# Editing a minibinder against a cyanobacterial alpha-mannosidase

The target is an alpha-mannosidase from Cyanophyceae, possibly a single domain of it: MLGIFFNKTLKISLLFTTLIVASTISTAVNAQETPQIFGDMKIGHKFNPDPFTVRGMSGGSVSGKRIAGRRDTLTGPCQGFFDRKPDHTLELTDKFEYLKLQIQSPEDTTLVIKGPGGSWCNDDFEGKNPGIVGEWLPGTYQIWIGSYNKNKYLPYTLQITEVK

The starting binder has 87 residues in three helices: SFIQLLYLMLPELKRRIREKDSGEAAEEKEDRAERYFTKYIRFAEDREERVRRARESGDAAALAALAAEQAEDLELAQQFMQAILSQ

This is the structural model for those sequences.
Amino acid sequence: MLGIFFNKTLKISLLFTTLIVASTISTAVNAQETPQIFGDMKIGHKFNPDPFTVRGMSGGSVSGKRIAGRRDTLTGPCQGFFDRKPDHTLELTDKFEYLKLQIQSPEDTTLVIKGPGGSWCNDDFEGKNPGIVGEWLPGTYQIWIGSYNKNKYLPYTLQITEVK
Amino acid sequence: SFIQLLYLMLPELKRRIREKDSGEAAEEKEDRAERYFTKYIRFAEDREERVRRARESGDAAALAALAAEQAEDLELAQQFMQAILSQ
Repeated sequence: MLGIFFNKTLKISLLFTTLIVASTISTAVNAQETPQIFGDMKIGHKFNPDPFTVRGMSGGSVSGKRIAGRRDTLTGPCQGFFDRKPDHTLELTDKFEYLKLQIQSPEDTTLVIKGPGGSWCNDDFEGKNPGIVGEWLPGTYQIWIGSYNKNKYLPYTLQITEVK
Repeated sequence: SFIQLLYLMLPELKRRIREKDSGEAAEEKEDRAERYFTKYIRFAEDREERVRRARESGDAAALAALAAEQAEDLELAQQFMQAILSQ
């Protein structure tokens, strides 16, 4: 079975049996720019790169109300469906006067965060993609990215920046 | 197909995780890999159905958008493989 590759005319079947061979990754340099996936994050001031990115898949079968333990938060309603386990854990080693966490996805997603000071939910802060921006206390945050339909899954990029 | 490739790759990825880690660390990495790939496979299966419907309706704009989405799949899968194996 043949796949599609970025390199133009060569739809090479030889790459299917050795996907783990770095055919599209020529050197360690490309791997250095690869975003973390499902990674736990530890972030302090002047983190590099900024924006920091991680990728994942949204969705699951557990309602946002059960994840957050409430229907609504100051940042929005706890809508959607999530995995029971958090998608990411974020440790902030510093207080941030400004930190923006945003989710990008091809369709609507929804967000639940639990950490110091309680729970924060958001589903359509600016356009269709959720985000939380403002002052963040140091500590450990658990992050879930969900979908509006039960067991609907969407790829996402999570971005974190301290730059306004 | 790309989906069939993902089904074949998950057991190999789990085997490689077990080579580097054991106990709870290996279990956590395997669980994350399985959840991620299982969801991605379901997303890709849904896209195949959307392509089929777009072809039936003759929606050229939808087909182009779906093809662009599909072109990202291989790069994303490679990034996932690298991230899991580098931890």

The site mixes greasy and charged surfaces. Binder helix 2 lies across the target's Ile37, Phe38, Met57 and Tyr153 and forms salt bridges with its Asp40, Asp83 and Lys85. Helix 3 reaches target Leu19, Ile37 and Arg55, while helix 1 meets target Phe16 and Leu19.

All structures and binding verdicts here are predictions from modeled interfaces, not measurements. Each candidate edits the incumbent, the best binder so far.

## Glu72→Tyr

Is Glu72→Tyr a help, a hindrance, or neither for binding? Neither, the prediction says.

This helix 3 position has no lasting contact with the target as either glutamate or tyrosine, so the new ring goes unused. Binder Leu5 and Met9 lose their contacts at no apparent cost. The incumbent stays.

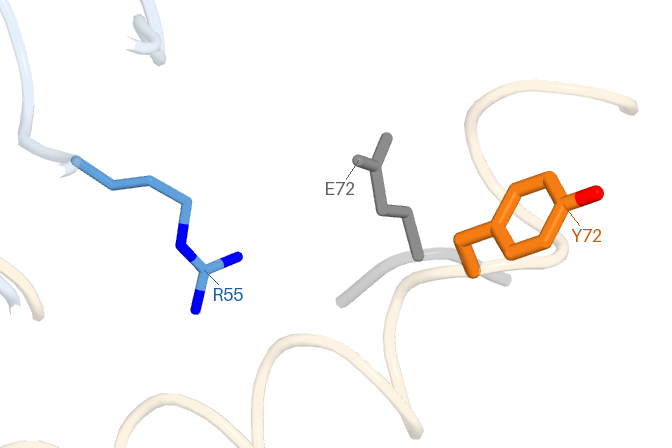
Glu72→Tyr near target Arg55, with the old side chain in gray, the new one in orange and the target in blue. Here and below, any dashes link polar atoms that lie close in one sampled model; a bond that most other predictions lack is treated as absent in the text.

## Arg16→Leu

How does Arg16→Leu look for binding? Unremarkable, with predicted binding about unchanged.

On helix 1, arginine grazes target Ile20, and the shorter leucine finds no steady partner. The binder shifts, trading some helix 1 contacts for others and pairing its Lys39 with target Asp87. The edit is not kept.

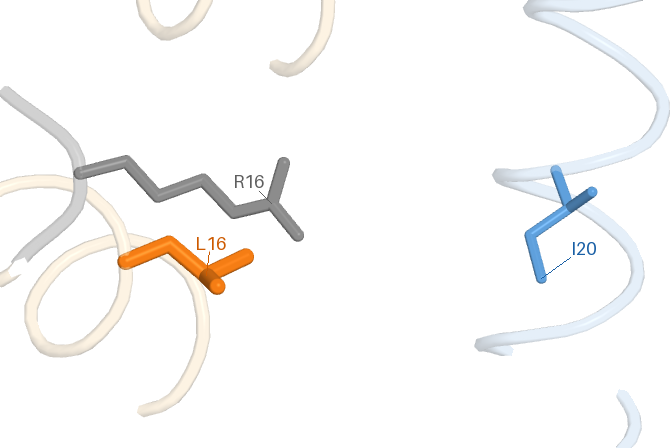
Arg16→Leu, shown with target Ile20.

## Gln78→Leu

What is the predicted effect of Gln78→Leu on binding? Neutral.

The helix 3 glutamine rests against target Leu19, and leucine adds target Leu15, a sensible hydrophobic match. However, the pose moves, and binder Arg32 loses its hydrogen bond to the backbone of target Phe38, among other changes. Gains and losses may cancel, and the incumbent stands.

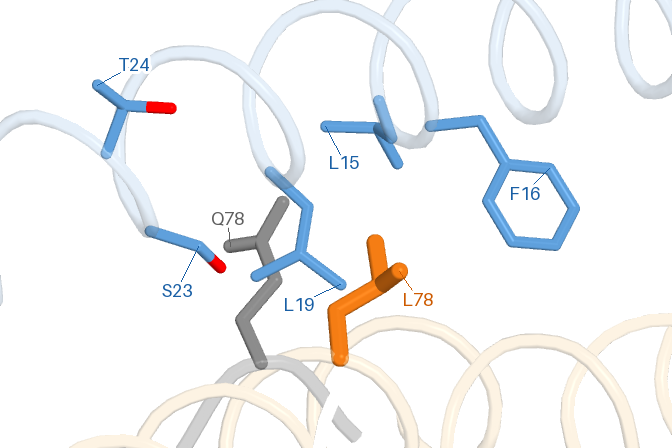
Gln78→Leu with target Leu15, Phe16 and Leu19.

## Glu69→Val

If Glu69→Val were the only difference from the incumbent, would binding remain the same? Yes, it is expected to stay about level.

Valine reaches from helix 3 to target Pro106, where glutamate had no regular partner. The repositioned binder also pairs its Arg50 with target Glu107, but gives up its Leu5 and Met9 contacts. New contacts need not add up to a better design, and the edit is dropped.

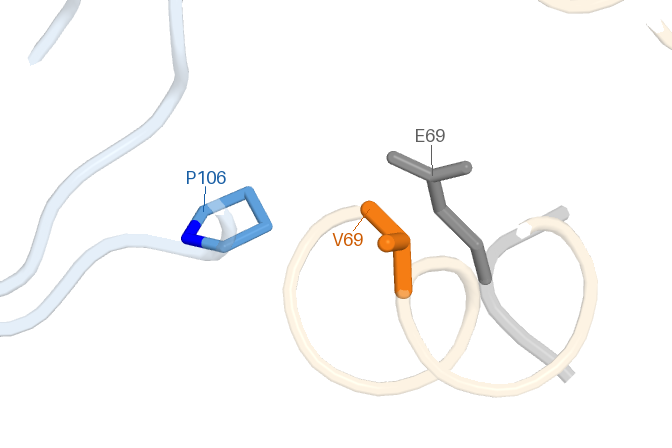
Glu69→Val beside target Pro106.

## Leu5→Ile and Leu74→Val

True or false: Leu5→Ile with Leu74→Val would favor binding. False; modeled binding is essentially unaffected.

Binder Leu5, on helix 1, touches target Phe16 and Leu19, and binder Leu74, on helix 3, also touches that leucine. Neither replacement keeps these contacts, which suggests that this greasy patch contributes little. Both binder leucines stay.

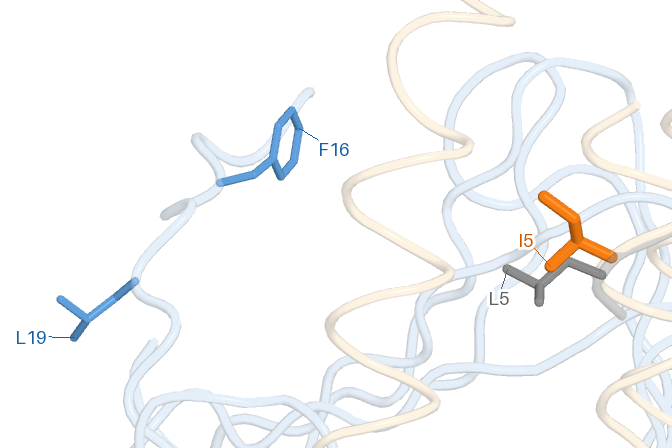
Leu5→Ile with target Phe16 and Leu19.

## Phe43→His

What is the verdict on Phe43→His: help, hindrance, or neither? A help to predicted binding.

On helix 2, phenylalanine lies against target Met57, Leu154 and Pro155. The smaller, more polar histidine ring keeps the methionine and proline contacts. As the binder resettles, its Asp31 pairs with target Arg84 and its Tyr36 hydrogen-bonds to target Asp87.

These polar links may outweigh the drawbacks: binder Arg35 now sits near the like-charged target Arg84, and binder Leu5 and Met9 let go. This candidate becomes the incumbent.

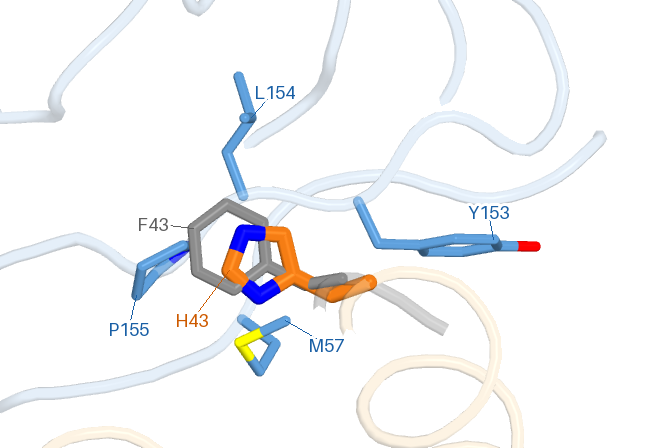
Phe43→His among target Met57, Tyr153, Leu154 and Pro155.

## Gln79→Arg

How does Gln79→Arg look for binding? Poor; computed binding deteriorates.

In this incumbent, the helix 3 glutamine touches target Ile37 and hydrogen-bonds to target Arg55. Arginine keeps the first contact, but its side chain cannot accept that hydrogen bond. The pose also shifts, separating binder Leu76 from target Met57. Either loss could explain the decline, and the edit is rejected.

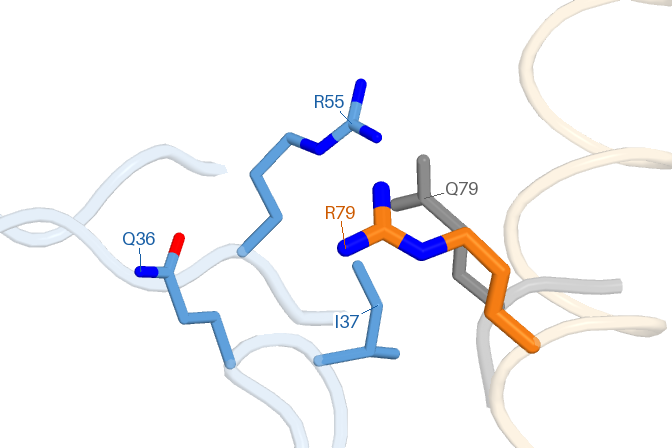
Gln79→Arg with target Gln36, Ile37 and Arg55.

## Lys39→Glu

What does Lys39→Glu do to predicted binding? The effect is strongly negative.

From helix 2, lysine forms salt bridges with target Asp83 and Asp87 and hydrogen-bonds to the target backbone at Met57 and Gly59. Glutamate still leans on target Met57 and Tyr153, but all those polar links disappear and the binder adopts a different pose. A negative charge is probably unwelcome beside two aspartates. Lysine stays.

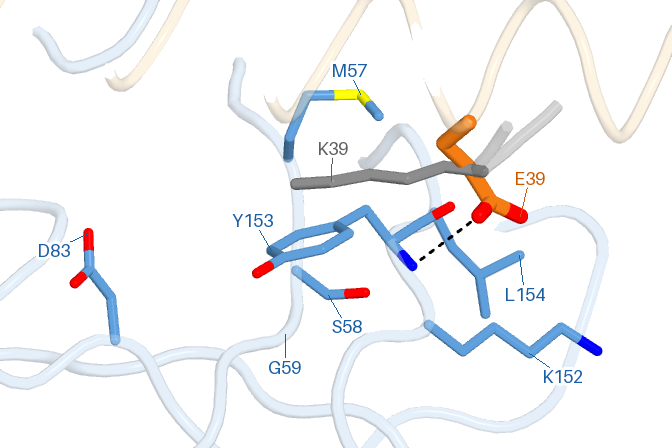
Lys39→Glu with target residues including Met57, Gly59, Asp83 and Tyr153.

## Tyr7→Lys and Tyr36→Lys

If Tyr7→Lys and Tyr36→Lys were the only differences from the incumbent, would binding remain the same? No, it is predicted to increase.

Position 7, on helix 1, has no steady target contact before or after. On helix 2, position 36 trades a hydrogen bond to target Asp87 for one to the backbone of target Ile37, and also lies against that residue. Lysine suits both jobs, with its hydrocarbon stem and hydrogen-donating tip.

In the shifted pose, binder Leu13 meets target Ile37, binder Ala33 meets target Phe38, and binder Arg32 pairs with target Asp40, though some other contacts lapse. Position 36 looks the likelier contributor, but neither edit is tried alone. Both pass into the new incumbent.

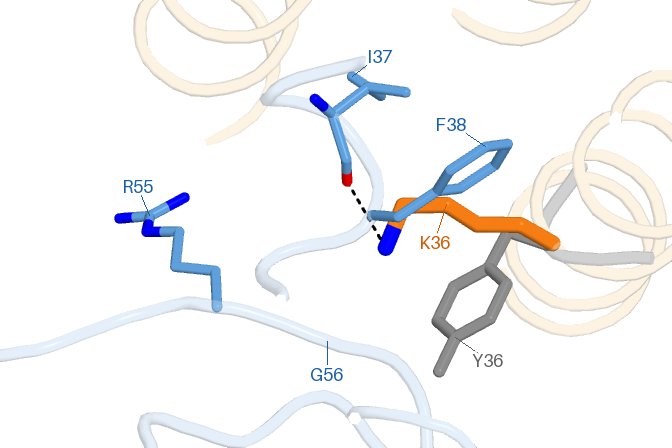
Tyr36→Lys with target Ile37, Phe38, Arg55 and Gly56, the old binder overlaid on the new pose.

## Leu76→Met

True or false: Leu76→Met would favor binding. False; predicted binding hardly changes.

The helix 3 leucine only brushes target Arg55, and the more flexible methionine holds no steady contact, so little seems to be at stake. Binder Lys29 gains a contact with target Phe38, but the incumbent remains.

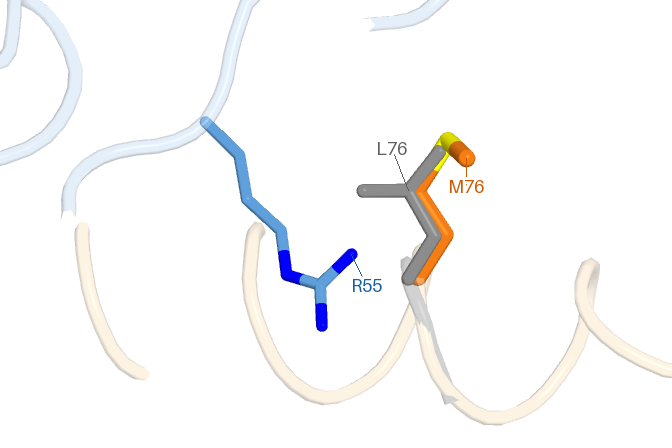
Leu76→Met near target Arg55.

## Asp73→Ala and Gln79→Arg

Are Asp73→Ala and Gln79→Arg together a help, a hindrance, or neither? A major hindrance to modeled binding.

Both sit on helix 3. Position 73 has no regular target partner in either form, while position 79 goes from skimming target Arg55 to placing a like charge beside it. The binder moves, losing its Leu13 contact and Lys36 hydrogen bond with target Ile37, and its Tyr40 contact with target Gly56. This candidate alone cannot divide the blame, and the pair is discarded.

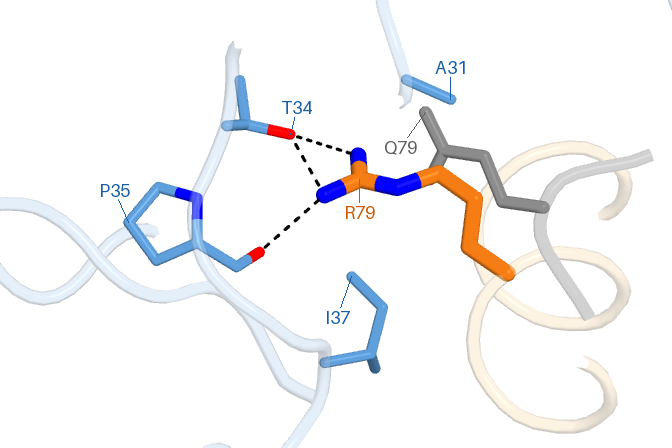
Gln79→Arg with target Ala31, Thr34, Pro35 and Ile37, the old binder overlaid on the new pose.

## Gln79→Arg on the current incumbent

How does Gln79→Arg look by itself now? Unremarkable, with computed binding about the same.

Arginine lies against target Arg55 despite their like charges, and binder Ser86 loses its hydrogen bond to target Gln36. Earlier, this edit removed a hydrogen bond to target Arg55. Here the glutamine has no such bond to lose, which may explain the milder result. The edit is not adopted.

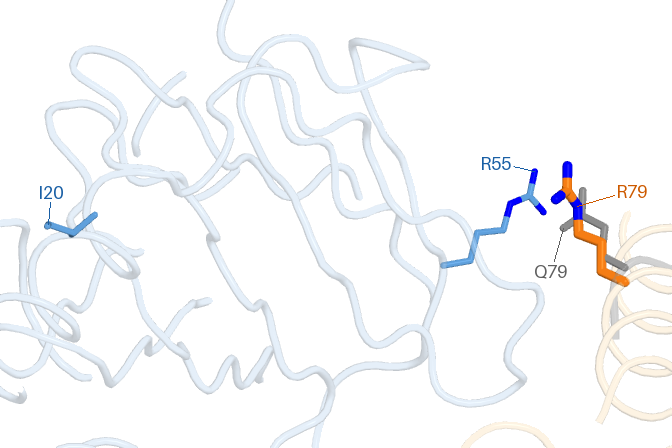
Gln79→Arg with target Ile20 and Arg55.

## Ala60→Glu and Gln79→Arg

What is the expected effect of Ala60→Glu plus Gln79→Arg on binding? Neutral.

Position 60, on helix 3, makes no lasting target contact either way. Binder Arg79 again approaches target Arg55, and binder Ser86 again loses its hydrogen bond. The glutamate appears to add nothing, and the incumbent holds.

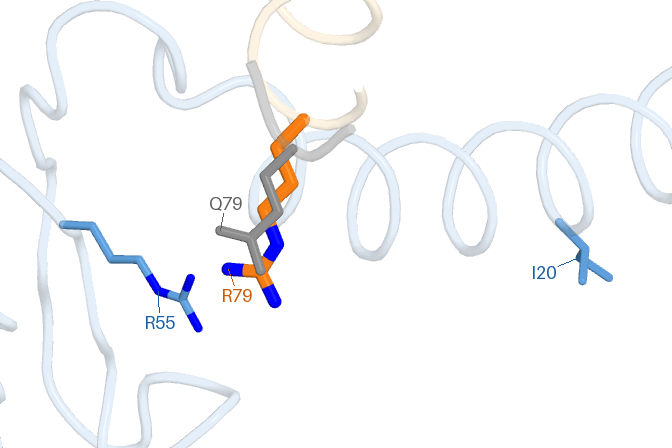
The Gln79→Arg edit of this pair, near target Ile20 and Arg55.

## Asp73→Ala

With Asp73→Ala as the only difference, would binding remain the same? No, it is predicted to decrease.

Neither side chain steadily touches the target, so direct contacts do not explain this. The pose shifts, and binder Leu13 and Lys36 lose hold of target Ile37, while binder Glu72 pairs with target Arg55. The aspartate may support the pose indirectly, and it stays. The drop was larger alongside Gln79→Arg, suggesting that an edit tolerated alone can compound another's harm.

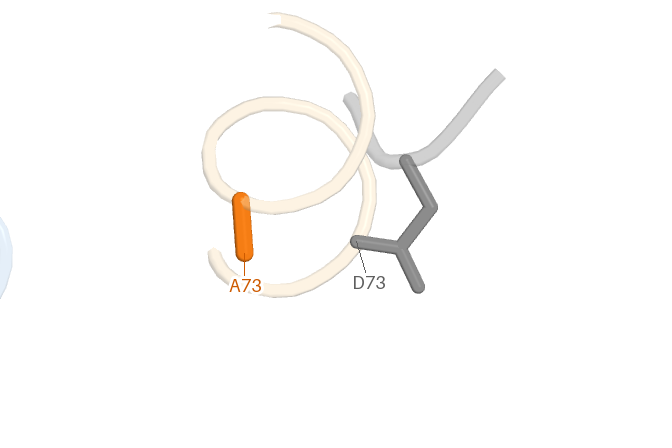
Asp73→Ala, with the old binder overlaid on the new pose and no target residue close enough to draw.

## Glu72→Asp

True or false: Glu72→Asp would favor binding. False; predicted binding is about the same.

The helix 3 side chain shortens but keeps its charge, going from no steady contact to a glancing one with target Arg55. As with tyrosine here, the difference seems unimportant, and the edit is left out.

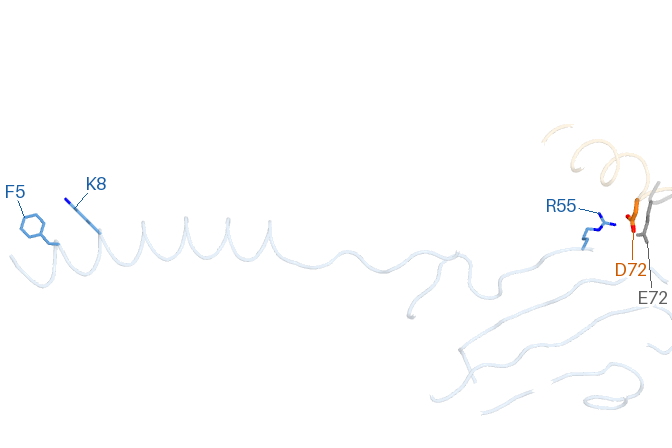
Glu72→Asp with target Phe5, Lys8 and Arg55.

## The resulting design

The best design overall carries Tyr7→Lys, Tyr36→Lys and Phe43→His: SFIQLLKLMLPELKRRIREKDSGEAAEEKEDRAERKFTKYIRHAEDREERVRRARESGDAAALAALAAEQAEDLELAQQFMQAILSQ

Its predicted binding is far better than the starting binder's, and its interface is modeled with confidence.

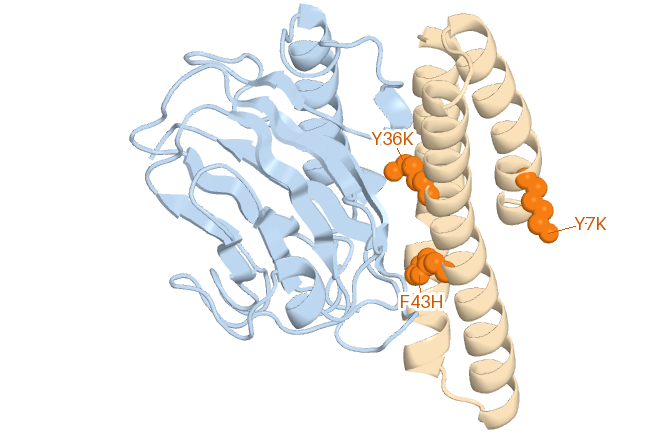
The final complex, with the target in pale blue, the binder in pale orange and the side chains that differ from the start as orange spheres.

## What this target wants

The predictions favor a helix 2 that presents positive charges to the target's aspartates. Binder Lys39 has the clearest support, bridging target Asp83 and Asp87. Binder Arg32 and Arg35, never edited, pair with target Asp40 and Asp83 respectively.

They also favor side chains that combine packing with hydrogen bonds to the target's backbone. In the final model, binder His43, preferred over phenylalanine, rests on target Met57 and Pro155 and bonds to target Tyr153. Binder Tyr40 does both jobs at target Gly56, as does binder Lys36 at target Ile37, although that lysine was only tested together with binder Lys7. The binder's nonpolar Leu13, Phe37, Phe80 and Ala83 also surround target Ile37.

The predictions argue against an acid at binder position 39, alanine in place of binder Asp73, and arginine at binder position 79 where it would cost a hydrogen bond. Edits around target Phe16 and Leu19, or at binder positions 69, 72 and 76, bring no predicted gain.